# Minibinder substitutions against an Lcl C-terminal domain-containing protein

The target was an Lcl C-terminal domain-containing protein from Moraxellaceae.

Target sequence: MKKLLLLSIAGLMSFSSFADEQVCHPTVQATTPDSRFEILGDGSEVKDTKTNLIWQRCSIGQTWDKTAKTCQGSPKTFASWKEALTETHKLGNGYRLPNVKELQSIVEYKCRPFINKKIFVGYDGDVTDWYFSSTPDVRDNNVFSVNFDKSTTRSVGKLDITNTARAVRSAK

Starting binder sequence: MPFTLERLFQLAQEDPDAAVEYIREHPAEAGEKFGDDNLDELDDIELHDKVSEFMEYVWDEEPNL

Backbone model:
């Protein structure tokens, strides 16, 4: 049975479909607005002022271009969760694979895909929407992953090959 | 005091953790609305996913109606 009640409270909005941009819901307020983030250094990192976390703007496998303010290359899809843990740690400076709550904290409900693409400019849904977390699913031999096209969290195999990663560190 | 989907929507926009807390305060009523009578057994990760599923539902149904 469809939930008719929710639709009755929604203000009607113009449908807006742009093939090359995020589609934004007209009445949902941004949960991760640009103003929540402080761009750091050469622009490759952002501080999230709500959580006090520092994020890489690129996904693992990409390289920051400080002149263009963009990420070069494609997100890497890993052969395993262990590889994702290793590759994020190799960045140094306290970088690591985020836990699932940290990853969930950057989901953006206003625009689809559900991530702030002006901040996380390395997101590339043509390559993958799935981001590994460091959080094991203690009920089985899986790990939690977040999908930013669907804003959902799923338990995935440690050898799942469709996941990339975004590194995070705590502010000092 | 009573659980409403309208309040859940408002909270999810402001702070998804507050939306999770709202479900925890009203597990029976939220369970009725979601068709899931085991919400009081879910942890924060699973409840956050329920909030995300709800927000995706809003996305899917509002623009089309």

All structures and binding outcomes described here were computed predictions, with no affinity measurements behind them.

## Trp59Ser

The Trp59Ser mutant ranked worse than the starting design. In the binder's fourth helix, Trp59 had rested against the target's Val23, Cys24, His25, Arg112 and Phe114. With serine there, the binder could not be placed reliably. A small polar side chain covers far less surface than an indole ring, so the substitution probably removed an anchor.

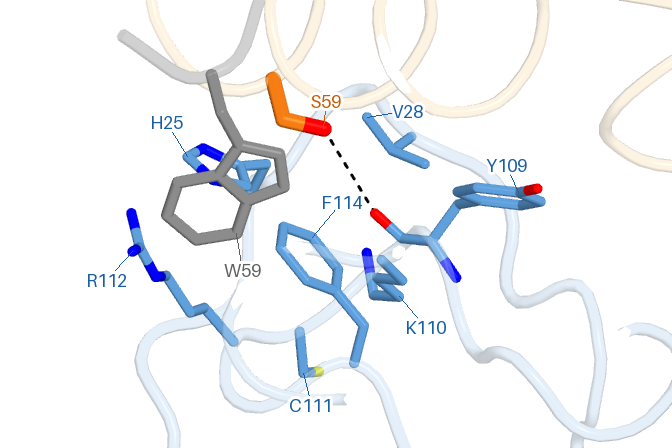
Binder Trp59Ser near the target's His25, Arg112 and Phe114, with the old side chain gray, the new one orange and target residues blue. The close-ups each come from a single predicted structure, whose polar contacts are dashed; the text counts only contacts that most of the models share.

## Val51Tyr + Glu61Asp + Glu62Phe

This mutant ranked worse than the starting design. In the binder's fourth helix, Val51 had only grazed the target's Tyr109, and Glu61 had no lasting partner. Just beyond the helix, Glu62 had brushed the target's His25. The mutant's position was uncertain. A new aromatic ring may have crowded the interface, but no single substitution could be blamed.

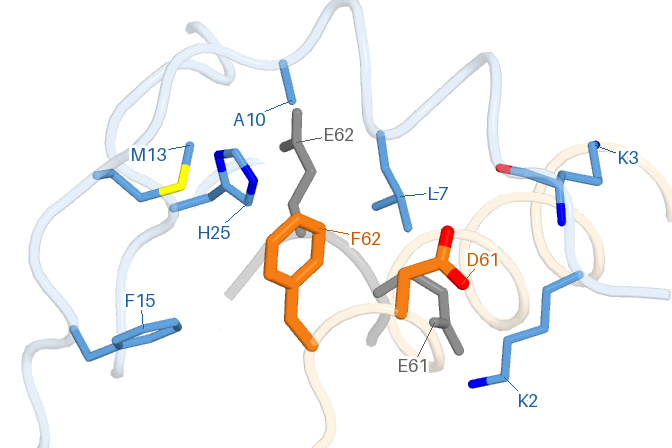
Binder Glu62Phe and Glu61Asp, overlaid on the earlier design's pose, with target residues including Met13, Phe15 and His25.

## Glu61Asp

On its own, Glu61Asp ranked about the same as the starting design, which was retained. Neither acid made a persistent contact with the target, so shortening the side chain while keeping its charge had little to disturb. This suggested that the preceding mutant's trouble involved binder position 51, position 62 or both.

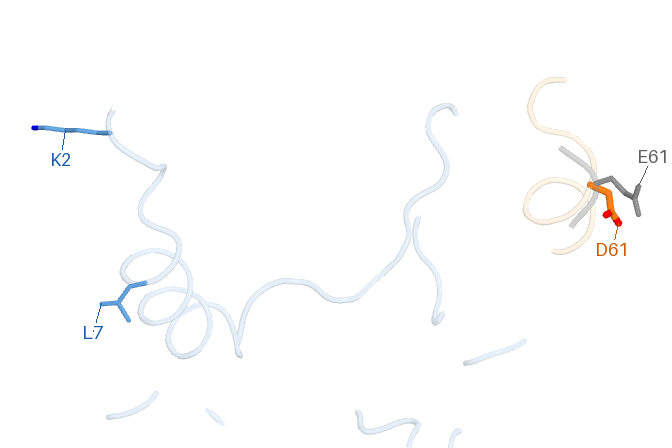
Binder Glu61Asp with the target's Lys2 and Leu7.

## His48Arg

With His48Arg, the binder ranked far better, and this mutant became the best design so far. In the fourth helix, His48 had simply leaned against the target's Gln104. Arginine kept that contact and added hydrogen bonds to the target's Gln104 backbone and Tyr109. Its length and its hydrogen-donating guanidinium group probably let it bridge partners that histidine could not. Elsewhere, binder Pro16 settled against target Thr31.

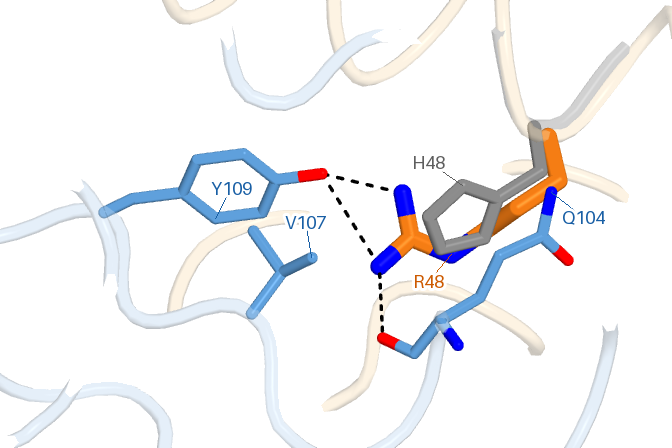
Binder His48Arg with the target's Gln104, Val107 and Tyr109.

## Ile45Thr + Arg48Val

Ile45Thr + Arg48Val ranked far worse than the best design so far. Binder Ile45, also in the fourth helix, had nestled against the target's hydrophobic Val100 and Phe144. Threonine offered less nonpolar surface, while valine had no side-chain donor to replace the hydrogen bonds of binder Arg48. No dependable arrangement emerged, and either loss could have contributed.

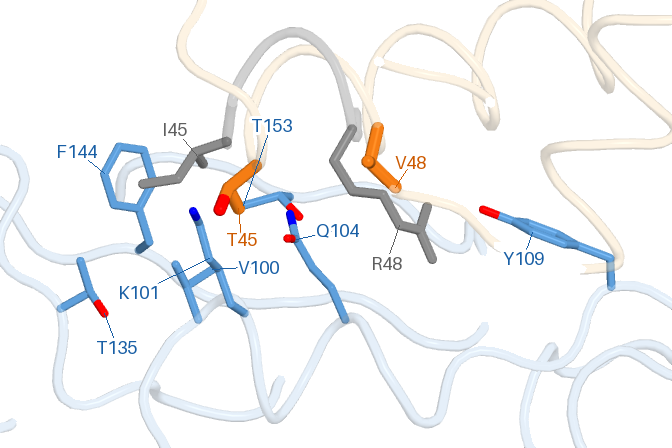
Binder Ile45Thr and Arg48Val, overlaid on the earlier design's pose, with the target's Val100, Gln104, Tyr109 and Phe144.

## Gln13His + Glu46Thr + Glu53Asp

These substitutions together ranked far worse. Gln13, in the binder's first helix, had lain along the target's Val28 and Gln29, hydrogen-bonding to the Gln29 backbone and, through its own backbone, to target Thr31. In the fourth helix, Glu46 had formed a salt bridge with target Arg139, while Glu53 had skimmed target Thr152 and Arg154. The mutant could not be positioned with confidence. A poorer fit at position 13 and loss of the salt bridge were both plausible causes.

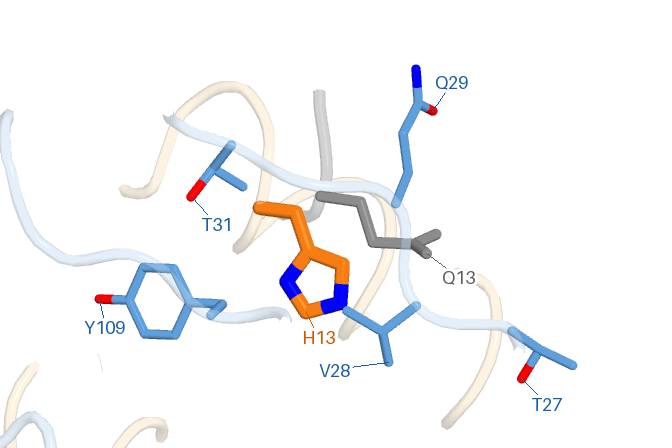
Binder Gln13His with the target's Val28, Gln29 and Thr31.

## Ala12Tyr + Gln13Arg

The Ala12Tyr + Gln13Arg mutant ranked far worse than the best design so far. Binder Ala12 had made glancing contact with the target's Thr31 and Tyr109, next to the target loop held by binder Gln13. Both replacements were bulkier, and the model found no convincing placement. This stretch of the first helix may have had little spare room, although the two effects could not be separated.

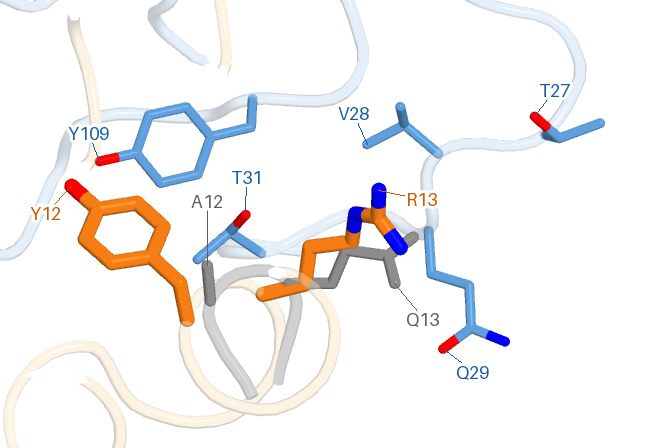
Binder Gln13Arg and Ala12Tyr, overlaid on the earlier design's pose, with the target's Val28, Gln29, Thr31 and Tyr109.

## Gln13Met

Changing only Gln13 to methionine gave a mutant that ranked worse. Methionine still lay against the target's Val28 and Gln29, but the hydrogen bonds to target Gln29 and Thr31 disappeared. So did the salt bridges from binder Asp15 and Asp44 to target Lys50 and Lys101, respectively, and the contact between binder Pro16 and target Thr31. Similar size was apparently insufficient: glutamine's amide may have helped hold the binder in register.

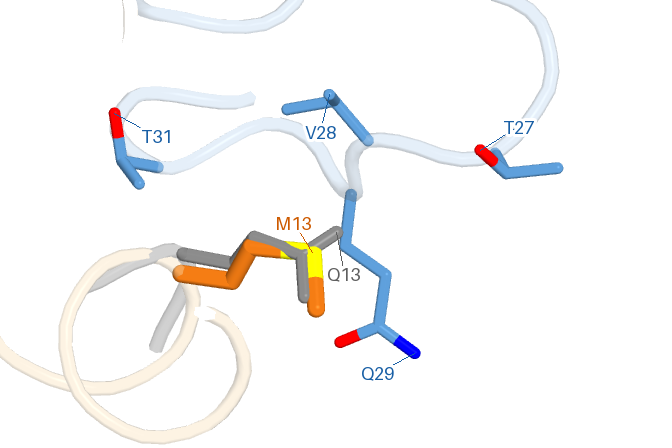
Binder Gln13Met with the target's Val28, Gln29 and Thr31.

## Glu56Gln + Glu62Arg

Glu56Gln + Glu62Arg ranked better and was carried forward alongside Arg48. In the fourth helix, Glu56 had formed a salt bridge with target Arg112 and rested against target Lys150. Glutamine only brushed those residues and target Thr152. Binder Arg62, like the glutamate before it, grazed target His25.

Binder Met55 gained contact with target Val28, while binder Gln13, Asp49 and Trp59 lost interactions with target Val28, Thr153 and Lys110, respectively. The contacts did not explain the improvement, but the salt bridge at position 56 was evidently dispensable.

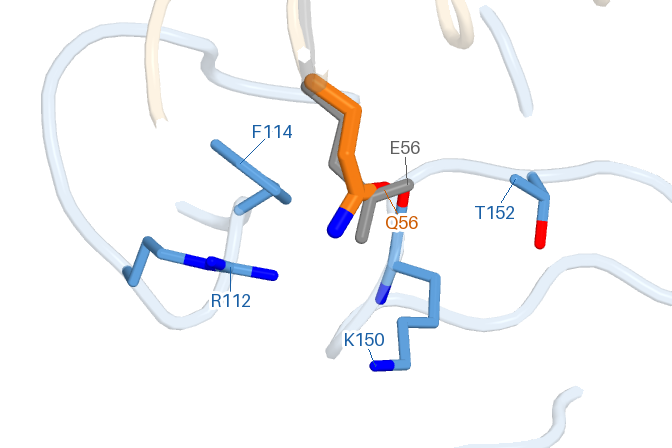
Binder Glu56Gln with the target's Arg112, Phe114, Lys150 and Thr152.

## Arg48Val

Arg48Val by itself ranked far worse than the best design so far. Short, nonpolar valine could not reproduce arginine's hydrogen bonds to the target's Gln104 backbone and Tyr109, and the binder's placement became unreliable. This substitution could therefore have accounted for the earlier Ile45Thr + Arg48Val result, leaving the effect of Ile45Thr unknown.

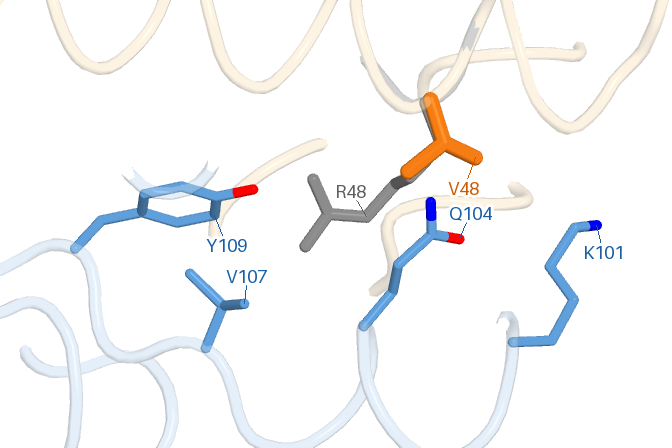
Binder Arg48Val with the target's Gln104, Val107 and Tyr109.

## Asp49Asn

The Asp49Asn mutant ranked better and took over as the best design so far. From the fourth helix, Asp49 had hydrogen-bonded to the target's Thr153 backbone and formed a salt bridge with target Arg154. Asparagine gave up the salt bridge, kept the hydrogen bond and sat against target Thr152 and Thr153. A neutral amide costs less to withdraw from water than a carboxylate, which may have allowed a closer fit to this strand.

Elsewhere, binder Gln13 regained target Val28, binder Ile45 reached target Thr153, and the backbone of binder Glu14 hydrogen-bonded to target Lys50.

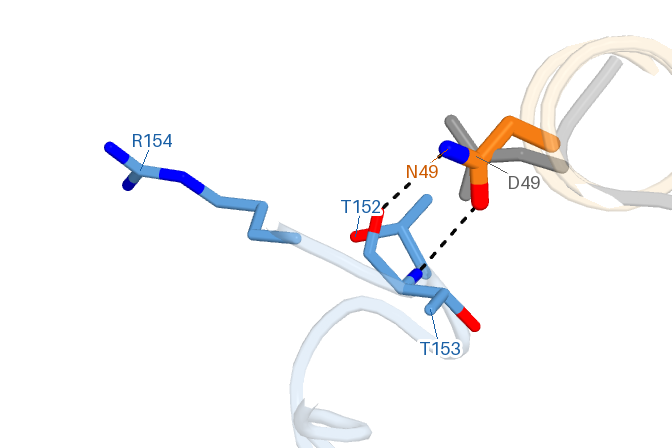
Binder Asp49Asn with the target's Thr152, Thr153 and Arg154.

## Asn49His

Asn49His ranked far worse. Asparagine had fitted against the target's Thr152 and Thr153 while bonding to the Thr153 backbone; histidine left the binder without a trustworthy position. Histidine can also form hydrogen bonds, so its larger, rigid ring was the likelier problem at a site that had accommodated both aspartate and asparagine.

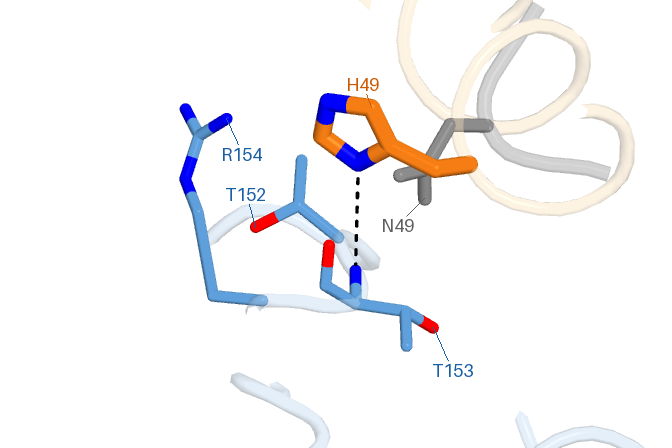
Binder Asn49His with the target's Thr152, Thr153 and Arg154.

## Leu42Phe

Leu42Phe ranked essentially level with the best design so far and was not adopted. This position lay in a binder loop before the fourth helix, and neither leucine nor phenylalanine consistently touched the target. The added aromatic surface apparently had nothing on the target to engage.

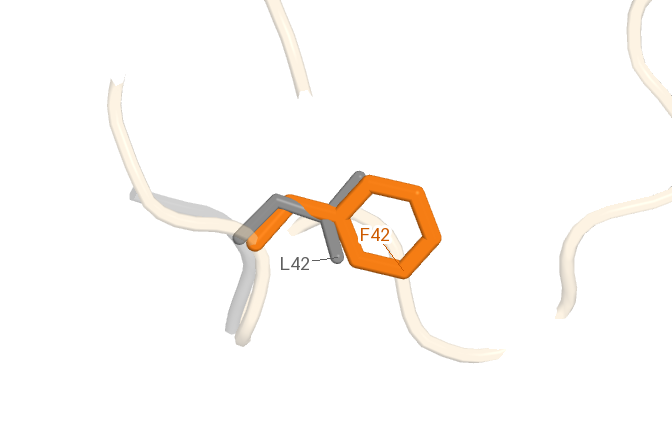
Binder Leu42Phe, with no target residue close enough to be drawn.

## Phe9Leu + Asp36Glu + Arg62Met

This combination ranked better, and all three substitutions were kept. In the binder's first helix, Phe9 had touched target Val28, whereas leucine had no regular partner. Binder loop position 36 made no steady contact with either acid. Binder Arg62 had by then formed a hydrogen bond to target His25 through its backbone, which methionine preserved.

The binder also lost hydrogen bonds from its Gln13 and Trp59 to target Thr31 and Tyr109, respectively, and the salt bridge from its Asp15 to target Lys50. These changes offered no clear reason for the gain, and no individual substitution could be credited.

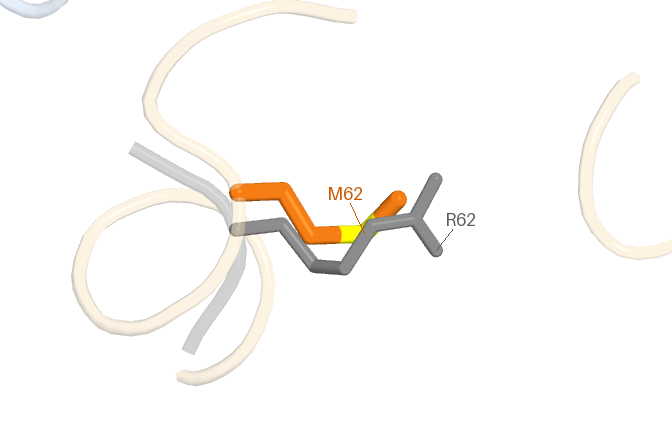
Binder Arg62Met, with no target residue near enough to appear.

## Met55Arg

With Met55Arg, the design ranked far worse. Met55, in the binder's fourth helix, had lain against the target's Tyr109, and the mutant yielded no reliable complex. Arginine probably brought too much length and charge into a spot suited to a flexible, nonpolar side chain. Sharing Tyr109 as a neighbour did not make binder positions 48 and 55 equivalent.

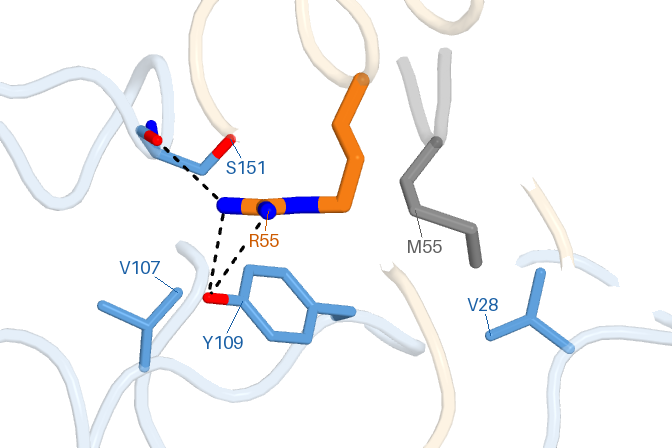
Binder Met55Arg with the target's Val28, Val107, Tyr109 and Ser151.

## Gln13Asp + Asp60Glu + Leu65Trp

This mutant ranked far worse than the best design so far. Binder Asp13 kept its contact and backbone-directed hydrogen bond with target Gln29 but lost target Val28. Binder Glu60 preserved the fourth helix's salt bridge to target Arg112. At the binder's C-terminus, Leu65 had fitted against target His25, Thr27 and Val28, with its backbone hydrogen-bonded to Thr27; tryptophan merely skimmed His25 and Thr27.

Binder Met55 picked up target Val28, while binder Gln56 lost a hydrogen bond it had acquired to the target's Lys150 backbone. The looser hold on the target loop by positions 13 and 65 was a plausible cause, though neither substitution was tested alone.

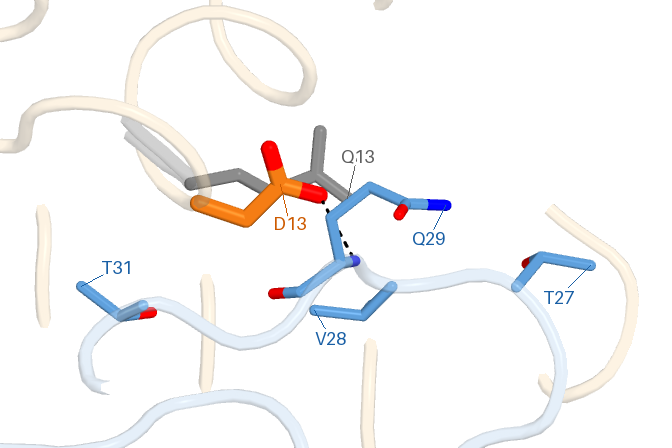
Binder Gln13Asp with the target's Thr27, Val28, Gln29 and Thr31.

## Arg48His + Leu65Lys

Arg48His + Leu65Lys ranked far worse. Binder His48 touched target Gln104 but lacked arginine's hydrogen bonds to that residue and target Tyr109. Binder Lys65 lost the lasting contacts that leucine had made with the target loop. Binder Ser52 also stopped resting against target Tyr109, and binder Met62 traded its hydrogen bond for contact with target His25 and Pro26. The earlier His48Arg result implicated the reversal at position 48, while the separate cost of lysine remained unknown.

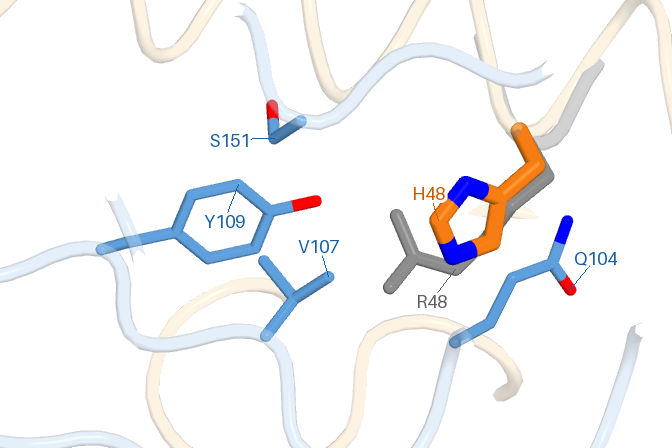
Binder Arg48His with the target's Gln104, Val107, Tyr109 and Ser151.

## The resulting design

The best design overall carried Phe9Leu + Asp36Glu + His48Arg + Asp49Asn + Glu56Gln + Glu62Met. It ranked far better than the starting design, and its interface was predicted with confidence.

Final binder sequence: MPFTLERLLQLAQEDPDAAVEYIREHPAEAGEKFGEDNLDELDDIELRNKVSEFMQYVWDEMPNL

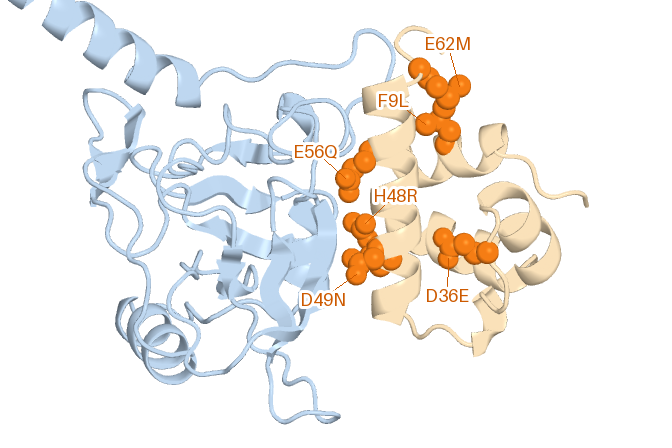
The final complex, with the target pale blue, the binder pale orange and side chains that differ from the start shown as orange spheres.

## What this target wants from a binder

The predictions favored an interface carried mainly by the binder's fourth helix. Single substitutions supported a long hydrogen-bond donor, arginine, at position 48 for the target's Gln104 and Tyr109, and a compact neutral amide, asparagine, at 49 for the target's Thr152 and Thr153. They also supported nonpolar methionine at 55 against target Tyr109, and a broad tryptophan ring at 59 against target Val23, Cys24, His25, Arg112 and Phe114. In the first helix, glutamine at 13 suited the target's Val28 and Gln29.

Other modelled contacts were not tested in isolation. Hydrophobic binder residues Ile45 and Leu65 met target Phe144 and the His25–Val28 loop, respectively. Small, polar binder Ser52 hydrogen-bonded to target Tyr109 and Ser151, and binder Gln56 lay against target Phe114 and Lys150. Acidic binder residues Asp43 and Asp60 paired with target Arg139 and Arg112, respectively.

The predictions argued against valine or histidine at binder position 48, histidine at 49, arginine at 55, serine at 59 and methionine at 13. Conservative changes at the noncontacting positions 42 and 61 made little difference. Overall, the models favored close fit and well-placed hydrogen bonds, even where salt bridges at positions 49 and 56 were given up.